# Variants of a minibinder against PAP fibrillin

The target was PAP fibrillin from Cyanophyceae.

Target sequence: MSIVTETKQALMTAIATIAADENLAAGTPLTDLKLDQTIADQLEIKTLAVEAENPNPNPLKTCPEFLDGAWLLIYSTAREIQVLNSLPLGFQLGRVYQVIDVATKGFYNQAFCKHATNFVEGYVTVNATFSVAPTPADGIPDRKINVDFNQRSIFITKILGLPFFSKKAISTVSARNPVGRIPSLTLTYLDEDFRIGRGGDGSLFILKKVTEIKP

Starting binder sequence: SDEYYEPPTEEDIEYLKKILEEMKKLREILNSGEELTEEQIEQIIENGKEDQKELFKYFVFPII

Computed backbone of the complex, before any changes:
């Protein structure tokens, strides 16, 4: 049963309203890159209000199964998402997903991309494994994961205006983890259909659970 | 070094523009209604796949 609170609804509504005001394509994640600072600050305030009502403060211990499944990214302050949302040469970001398999402690991130002329479309995946991070001395246990990225793959779904129905990647290369640090994510809010995470650099990720993957 | 998330250089952008222009030409040939052999169509599609791979390679998607 999904939890519905006034703070959660206010945050989701604010994100949707700002995305519409920015003429963002349906489903594409909102970023703070081009937002007025006052608007970005209000989103942070609403996010903190949701995090303060987190029903699962130690989710990796009490409800890790809630992570299982497909998650749509709706808002982020991360540089890597900002770059995707500012593609040159007429390329447009589509929906961005993270699909988590709790049983294998693995996930893959998937971002759709197309050209404005609609003659090319595809997506990129990056897969990873994760583990529960050690509790920091002054930290809250069982809410932080360490991430180990593995492979990056490119897929085509439209070539030269023609639909392309291949399940095989056109390119697969080793993904690179950052040098000198371990990628990590702290789960600051989790319920059955909504989550908030913060990266090691403080970047924000807000996701909602979905039942299907689409461009 | 830690070079993730680096935007394309101006040289990268110029290269990608040439790749995109090649893809537009391939699409025009494919759509022209010219008599093309099956082998010619297959080669056009293969060239387009390589071009699309190059374009998507430079639009980095390191997520999370």
């Amino acid at each position: 049963m999904s939890i519905v609170t006034e703070t959660k609804q206010a945050l989701m509504t604010a994100i949707a309203t700002i995305a519409a005001d920015e003429n963002l394509a349906a489903g594409t994640p909102l970023t703070d890159l081009k937002l007025d600072q006052t608007i970005a600050d209000q989103l942070e305030i609403k996010t903190l209000a949701v995090e303060a009502e987190n029903p699962n403060p130690n989710p990796l211990k009490t409800c890790p199964e809630f992570l299982d499944g497909a998650w749509l990214l709706i808002y982020s302050t991360a540089r890597e998402i900002q770059v995707l949302n500012s593609l040159p040469l007429g390329f447009q970001l589509g929906r961005v997903y993270q699909v988590i398999d709790v049983a294998t402690k693995g996930f893959y991130n998937q971002a759709f991309c197309k050209h404005a002329t609609n003659f090319v479309e595809g997506y990129v995946t990056v897969n990873a494994t994760f583990s529960v991070a050690p509790t920091p001395a002054d930290g809250i246990p069982d809410r932080k994961i360490n991430v180990d990225f593995n492979q990056r793959s490119i897929f085509i779904t439209k070539i030269l205006g023609l639909p392309f129905f291949s399940k095989k990647a056109i390119s697969t290369v080793s993904a690179r983890n950052p040098v000198g640090r371990i990628p990590s994510l702290t789960l600051t809010y989790l319920d059955e259909d909504f989550r908030i995470g913060r990266g090691g650099d403080g970047s924000l990720f807000i996701l909602k659970k979905v039942t299907e993957i689409k461009p | 070094s830690d070079e993730y998330y680096e935007p394309p250089t101006e040289e990268d952008i110029e290269y990608l523009k040439k790749i995109l222009e090649e893809m537009k030409k391939l699409r025009e040939i494919l759509n022209s209604g010219e008599e093309l052999t099956e082998e010619q169509i297959e080669q056009i599609i293969e060239n387009g796949k390589e071009d699309q791979k190059e374009l998507f390679k430079y639009f980095v998607f390191p997520i999370i």

All structures and outcomes here were computed predictions, and none was measured in a laboratory.

## 1. Edits at positions 4, 27, 55 and 63

In the variant with p.Tyr4His, p.Arg27Asn, p.Leu55Lys and p.Ile63Val, predicted recognition of the target was far poorer than in the incumbent, then the starting binder. No reliable complex emerged. Binder Leu55 had rested on target Phe91, and Arg27 on target Phe119 and Leu160. Placing charged or short polar side chains against these nonpolar residues may have been costly, although no edit was isolated.

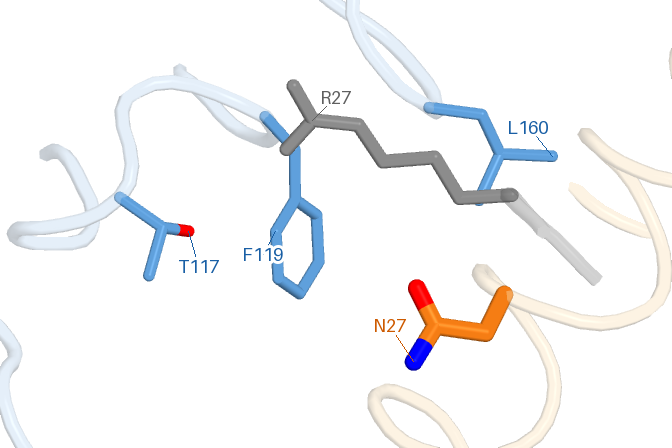
The p.Arg27Asn edit, overlaid on the earlier pose beside target Thr117, Phe119 and Leu160, with the old side chain gray, the new orange and target residues blue. Only one of the repeated predictions is pictured each time, with dashes for its possible hydrogen bonds; a bond that most other predictions lack is treated as absent in the text.

## 2. Edits at positions 4, 52 and 63

Predicted binding after p.Tyr4Trp, p.Gln52Glu and p.Ile63Leu was far worse than that of the incumbent, and the binder could not be placed with confidence. In helix 2, binder Gln52 had hydrogen-bonded to the backbone of target Glu121 and Lys158. Glutamate lacks glutamine's donor group, a possible explanation, though both loop edits also altered residues touching the target.

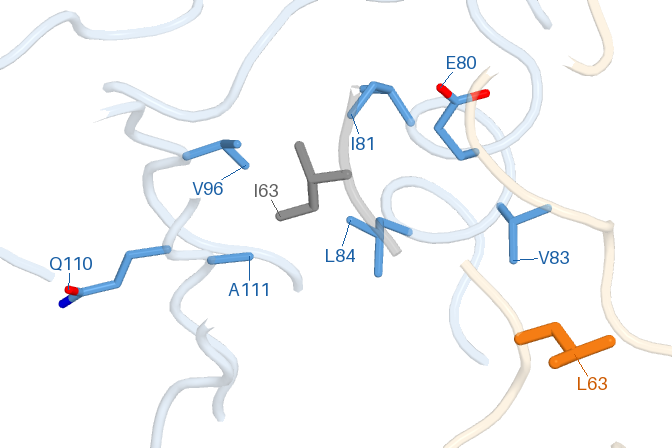
The p.Ile63Leu edit, overlaid on the earlier pose near target Ile81, Leu84 and Val96.

## 3. Edits at positions 49 and 52

The pair p.Lys49Ile and p.Gln52Glu amounted to a large downgrade to predicted binding, again without a trustworthy pose. Binder Lys49 had lain against target Ile156 and Phe164, neighbours that should tolerate isoleucine. Suspicion fell more on binder Glu52, shared with variant 2, which would bring a charge among target Val120, Ile156 and Ile159.

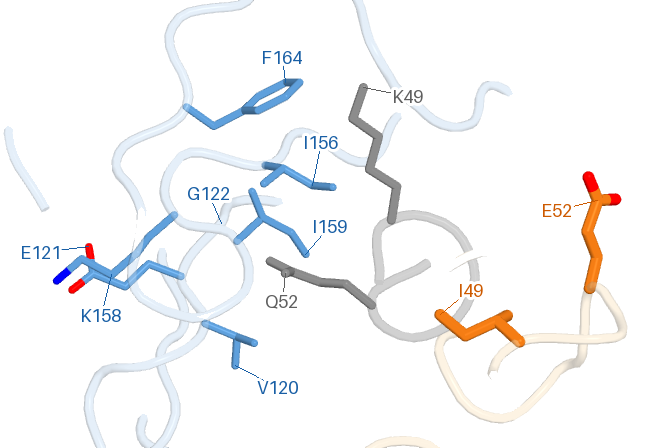
The p.Gln52Glu and p.Lys49Ile edits, overlaid on the earlier pose near target Glu121, Ile156 and Phe164.

## 4. Edits at positions 16, 20, 24 and 30

With p.Leu16Arg, p.Leu20Gln, p.Lys24Val and p.Leu30Asp, modelled recognition was far poorer than in the incumbent, and no dependable pose was found. The three leucines of binder helix 1 had covered target Leu89, Phe119 and Leu160, respectively. Making all three polar or charged probably spoiled the helix's hydrophobic face.

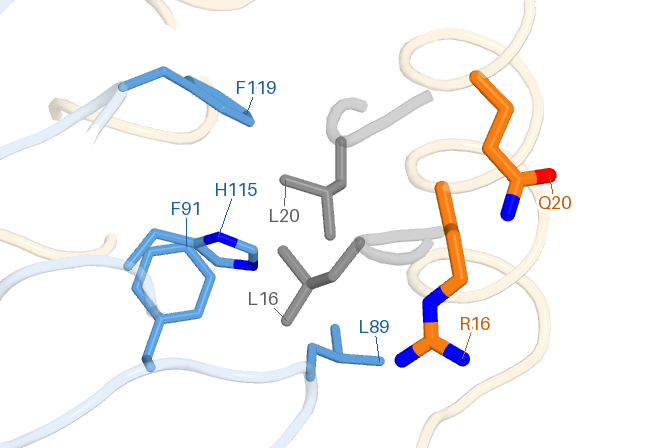
The p.Leu20Gln and p.Leu16Arg edits, overlaid on the earlier pose near target Leu89, Phe91 and Phe119.

## 5. Edits at positions 16, 49 and 61

Computed binding after p.Leu16Met, p.Lys49Ile and p.Phe61Val was better than that of the incumbent, which this variant replaced. Binder Met16 kept target Leu89 and reached Phe91, while Ile49 added target Ile170 to Ile156 and Phe164. In the C-terminal loop, binder Val61 retained target Val124 and exchanged Ala111 for Asn109, Thr125 and Val126. A closer nonpolar fit plausibly helped, but the credit could not be divided. Binder Ile49 was evidently tolerable, which further implicated Glu52 in variant 3.

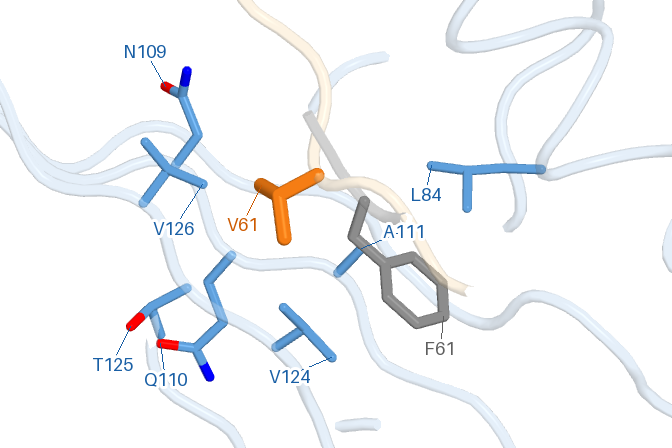
The p.Phe61Val edit, with target Asn109, Ala111, Val124, Thr125 and Val126.

## 6. Edits at positions 45 and 61

Together, p.Ile45Gln and p.Val61Phe were a large predicted downgrade. Binder residue 45, which had only grazed target Leu160 and Leu162, lost steady contact. The restored binder Phe61 met target Leu84, Gln110 and Ala111 but gave up Thr125 and Val126, and binder Leu20 left target Phe119. The ring may have been too bulky to seat the loop well, though the glutamine could also have contributed.

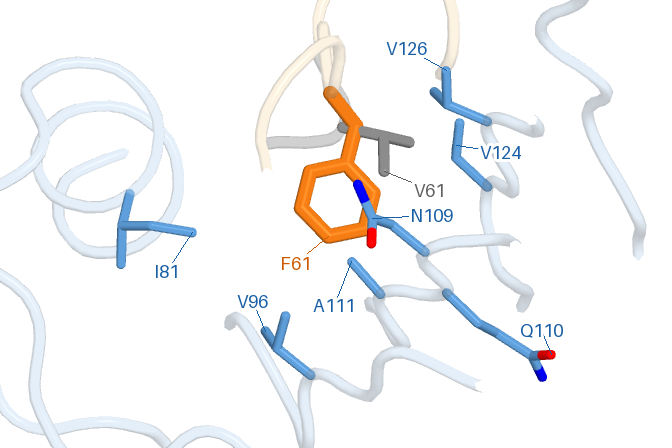
The p.Val61Phe edit, with target Asn109, Gln110, Ala111 and Val124.

## 7. Edits at positions 52 and 55

In the variant with p.Gln52Glu and p.Leu55Ile, predicted recognition was poorer than in the incumbent. Binder Ile55 still touched target Phe91. Binder Glu52 kept its nonpolar neighbours and the hydrogen bond to target Glu121, but lost the one to the Lys158 backbone. Every variant with Glu52 had fallen behind, suggesting that a negative charge suited this site poorly.

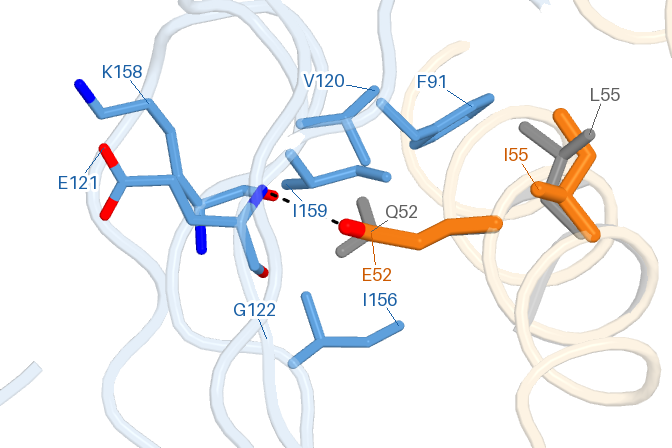
The p.Gln52Glu and p.Leu55Ile edits, with target Phe91, Glu121 and Lys158.

## 8. Edits at positions 20 and 23

Modelled binding after p.Leu20Phe and p.Met23Phe was far worse than that of the incumbent, with no credible placement. Binder Leu20 had fitted against target Leu89, Phe91 and Phe119, and Met23 against target Phe119, Val120 and Leu160. Both positions stayed hydrophobic, so the likelier problem was shape: rigid rings on adjacent helical turns may have crowded the interface.

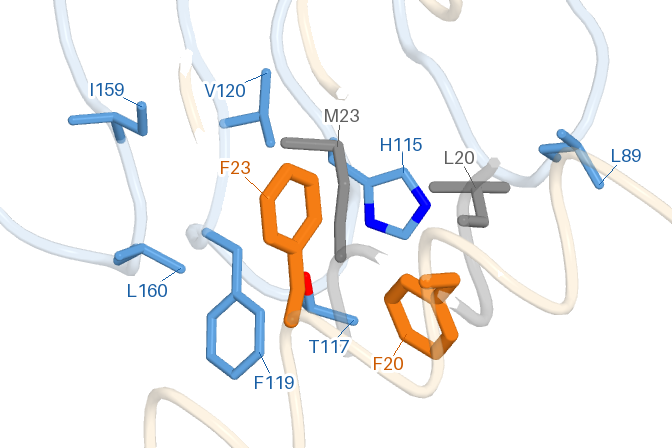
The p.Leu20Phe and p.Met23Phe edits, with target Leu89, Phe119, Val120 and Leu160.

## 9. Edits at positions 62 and 64

The pair p.Pro62Tyr and p.Ile64Pro was an upgrade to predicted binding and gave the new incumbent. Binder Pro62 had contacted target Ile81 and Asn109, whereas Tyr62 lay against target Val126, Phe149 and Ala175 and hydrogen-bonded to the Arg176 backbone. Binder Pro64 kept target Leu185 and Phe205 and added Ser184. New hydrogen bonds ran from the backbone of binder residues 63 and 64 to target Gln98, and from that of Val61 to target Asn109. This better-anchored tail apparently outweighed the loss of backbone bonds to target Arg152.

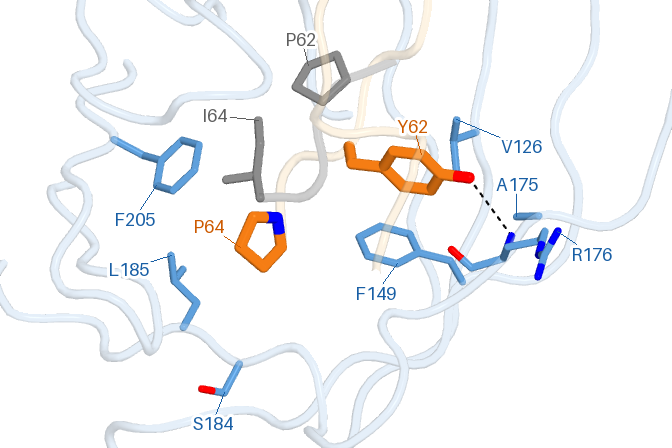
The p.Ile64Pro and p.Pro62Tyr edits, with target Val126, Phe149, Arg176, Leu185 and Phe205.

## 10. Edits at positions 24, 61 and 63

With p.Lys24Ala, p.Val61Leu and p.Ile63Pro, computed recognition was far poorer than in the incumbent, and the pose became uncertain. Binder Lys24 had scarcely met the target, but the backbones of Val61 and Ile63 had both bonded to target Asn109. Proline has no backbone NH and leucine is larger than valine, so either could have unseated the tail.

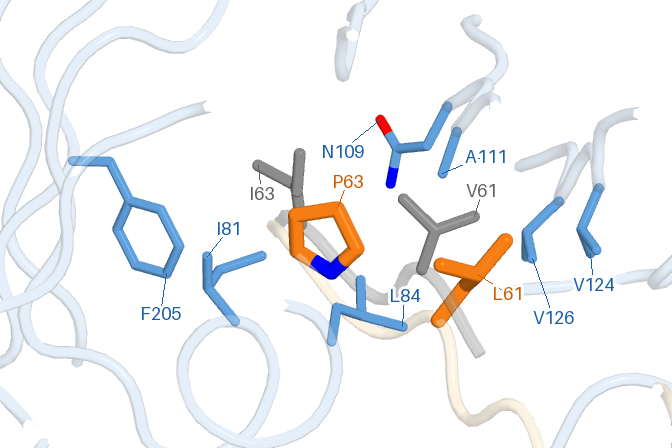
The p.Val61Leu and p.Ile63Pro edits, with target Ile81, Asn109, Val124 and Phe205.

## 11. Edits at positions 44, 48, 59 and 63

Predicted binding after p.Ile44Met, p.Gly48Ile, p.Phe59Gln and p.Ile63Leu was far worse than that of the incumbent. Binder Met44 made no lasting contact. Binder Ile48 settled on target Ile159 and Leu160, but Met23 and Leu26 lost that leucine, perhaps through displacement. Binder Gln59 lacked the phenylalanine's contact with target Phe91, and Leu63 kept its backbone bonds but left target Ile81. Added packing at one site thus came with losses at others.

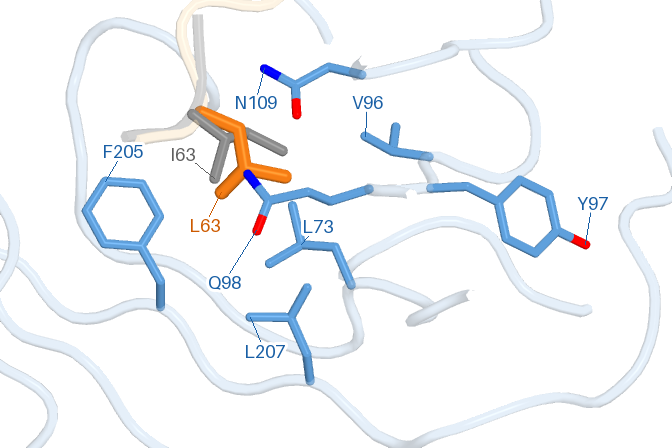
The p.Ile63Leu edit, with target Val96, Gln98, Asn109 and Phe205.

## 12. Edits at positions 7, 8, 27 and 57

The set p.Pro7Glu, p.Pro8Tyr, p.Arg27Tyr and p.Lys57Gly was a predicted upgrade and became the incumbent. In the N-terminal loop, binder Glu7 kept target Val83 and formed a salt bridge with Arg79. Binder Tyr8 covered target Val83 and Pro88, where proline had only brushed the valine. Binder Tyr27 stayed on target Phe119 and Leu160 without the arginine's hydrogen bond, and Gly57 preserved the backbone bond to target Arg152. The new charge pair and aromatic packing were plausible, but unseparated, sources of the gain.

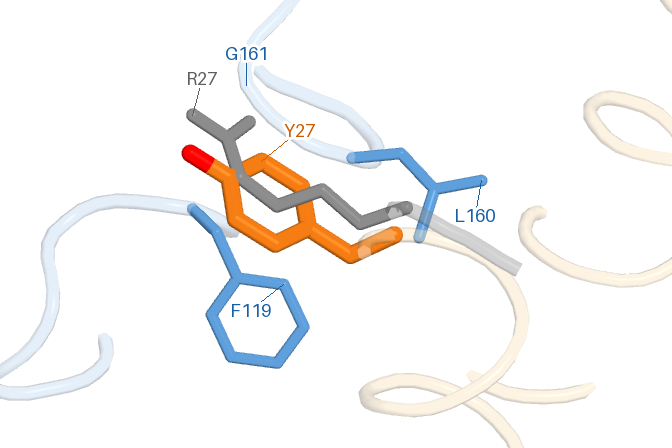
The p.Arg27Tyr edit, with target Phe119, Leu160 and Gly161.

## 13. Edits at positions 56 and 64

In the variant with p.Phe56Asn and p.Pro64Met, modelled recognition was far poorer than in the incumbent, and no convincing complex formed. Binder Phe56 had filled a largely nonpolar site lined by target Phe91, Cys113, Glu121, Gly122, Val124 and Ile154. Small, polar asparagine would probably leave it underfilled, and losing the terminal proline may have compounded the damage.

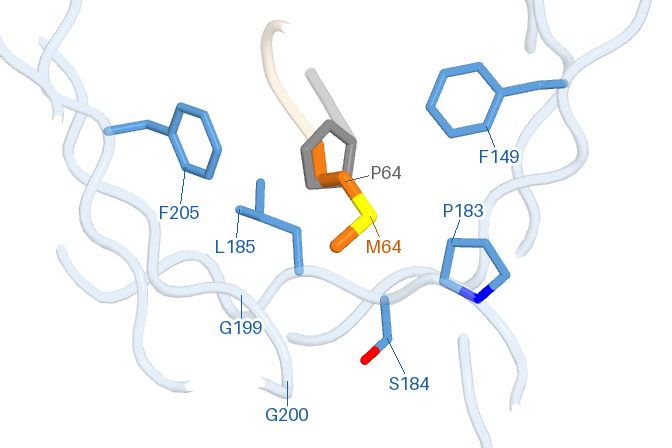
The p.Pro64Met edit, with target Ser184, Leu185 and Phe205.

## 14. Edits at positions 49, 52 and 64

Computed binding after p.Ile49Lys, p.Gln52Met and p.Pro64Ile was worse than that of the incumbent. Binder Lys49 lost target Ile170. Binder Met52 reached that residue but surrendered target Val120, Ile159 and the hydrogen bond to the Glu121 backbone. Binder Ile64 moved from target Phe205 toward Val147 and Pro183, and Ile63 lost its bond to target Gln98. Two of these edits reversed earlier ones, so the decline was consistent with the gains in variants 5 and 9.

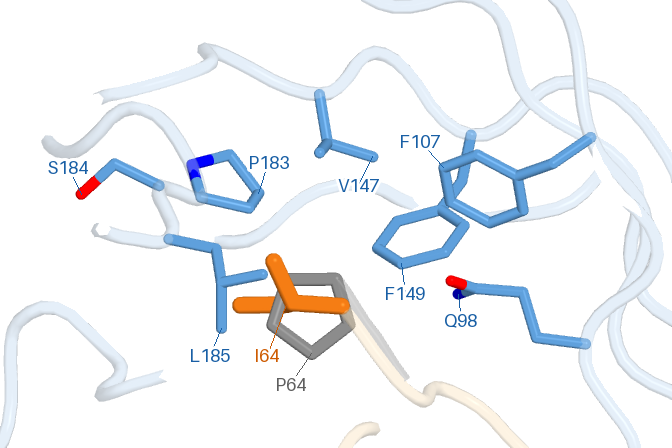
The p.Pro64Ile edit, with target Gln98, Val147, Pro183 and Leu185.

## 15. Edits at positions 5, 49, 56 and 57

Together, p.Tyr5Asp, p.Ile49Ala, p.Phe56Leu and p.Gly57Arg were a large downgrade to predicted binding. Binder residue 5 had no stable contact before or after. Binder Ala49 hardly reached the isoleucine's former partners, and Leu56 retained only target Cys113 and Ile154. Binder Arg57 touched target Ile154 but lost the backbone bond to Arg152. Shrinking two hydrophobic anchors was the likeliest cause.

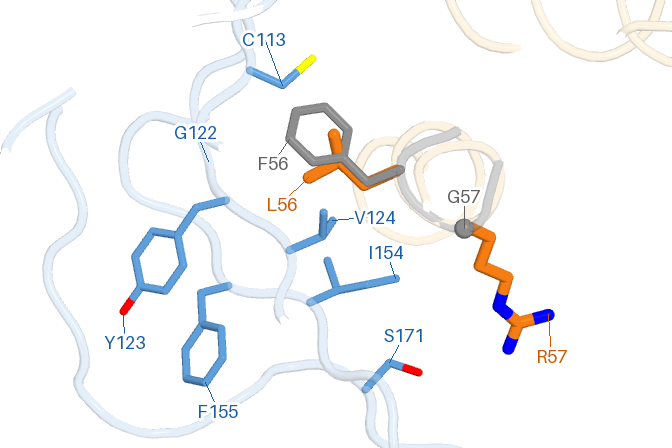
The p.Phe56Leu and p.Gly57Arg edits, with target Cys113, Val124 and Ile154.

## 16. Edits at positions 20, 23, 52 and 62

With p.Leu20Ala, p.Met23Trp, p.Gln52Ile and p.Tyr62Ala, predicted recognition was far poorer than in the incumbent, and the binder had no reliable pose. Binder Leu20 and Met23 had shared target Phe119, where alanine was perhaps too small and tryptophan too large. The other edits removed the side chains that had bonded to the backbone of target Glu121 and Arg176. Any of the four could have contributed.

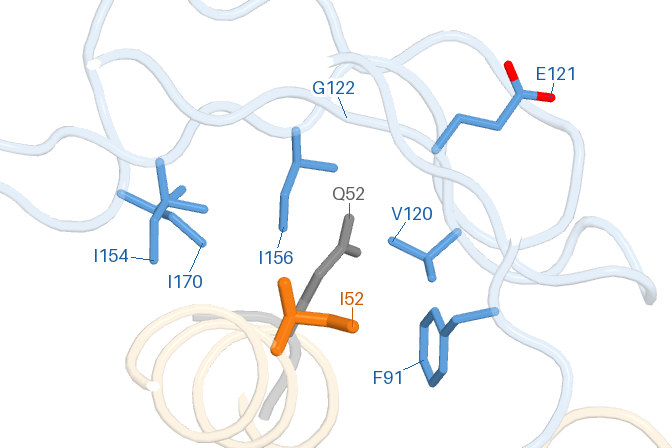
The p.Gln52Ile edit, with target Val120, Glu121, Ile156 and Ile170.

## What the predictions favored

Variant 12 was the best design overall, carrying the edits of variants 5 and 9 along with its own. Its interface was modelled with confidence, and its predicted binding was far better than that of the starting binder.

Final binder sequence: SDEYYEEYTEEDIEYMKKILEEMKKLYEILNSGEELTEEQIEQIIENGIEDQKELFGYFVVYIP

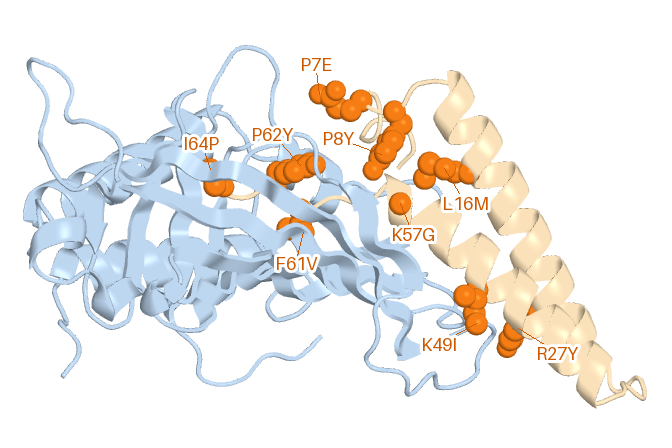
The final complex, with the target pale blue, the binder pale orange and side chains differing from the start as orange spheres.

Because edits always came in groups, the preferences for individual positions remained inferences. Along helix 1, the predictions favored aliphatic side chains at binder positions 16, 20 and 23, against target Pro88, Phe91, Phe119 and Val120, with tyrosine at 27 and leucine at 30 over target Leu160. Helix 2 did best with isoleucine at 49, neutral, hydrogen-bonding glutamine at 52 and phenylalanine at 56, the last sharing target Phe91 with binder Leu55 and Phe59.

In the tail, they favored compact valine at 61, tyrosine at 62 against target Val126 and Phe149, isoleucine at 63 and proline at 64, with the backbone bonded to target Gln98 and Asn109. Near the N-terminus, glutamate at 7 complemented target Arg79, and tyrosine at 8 covered target Val83 and Pro88.

The predictions argued against polar replacements on the hydrophobic faces, rings at binder positions 20 and 23, glutamate at 52, smaller side chains at 49 and 56, larger ones at 61, and proline at 63.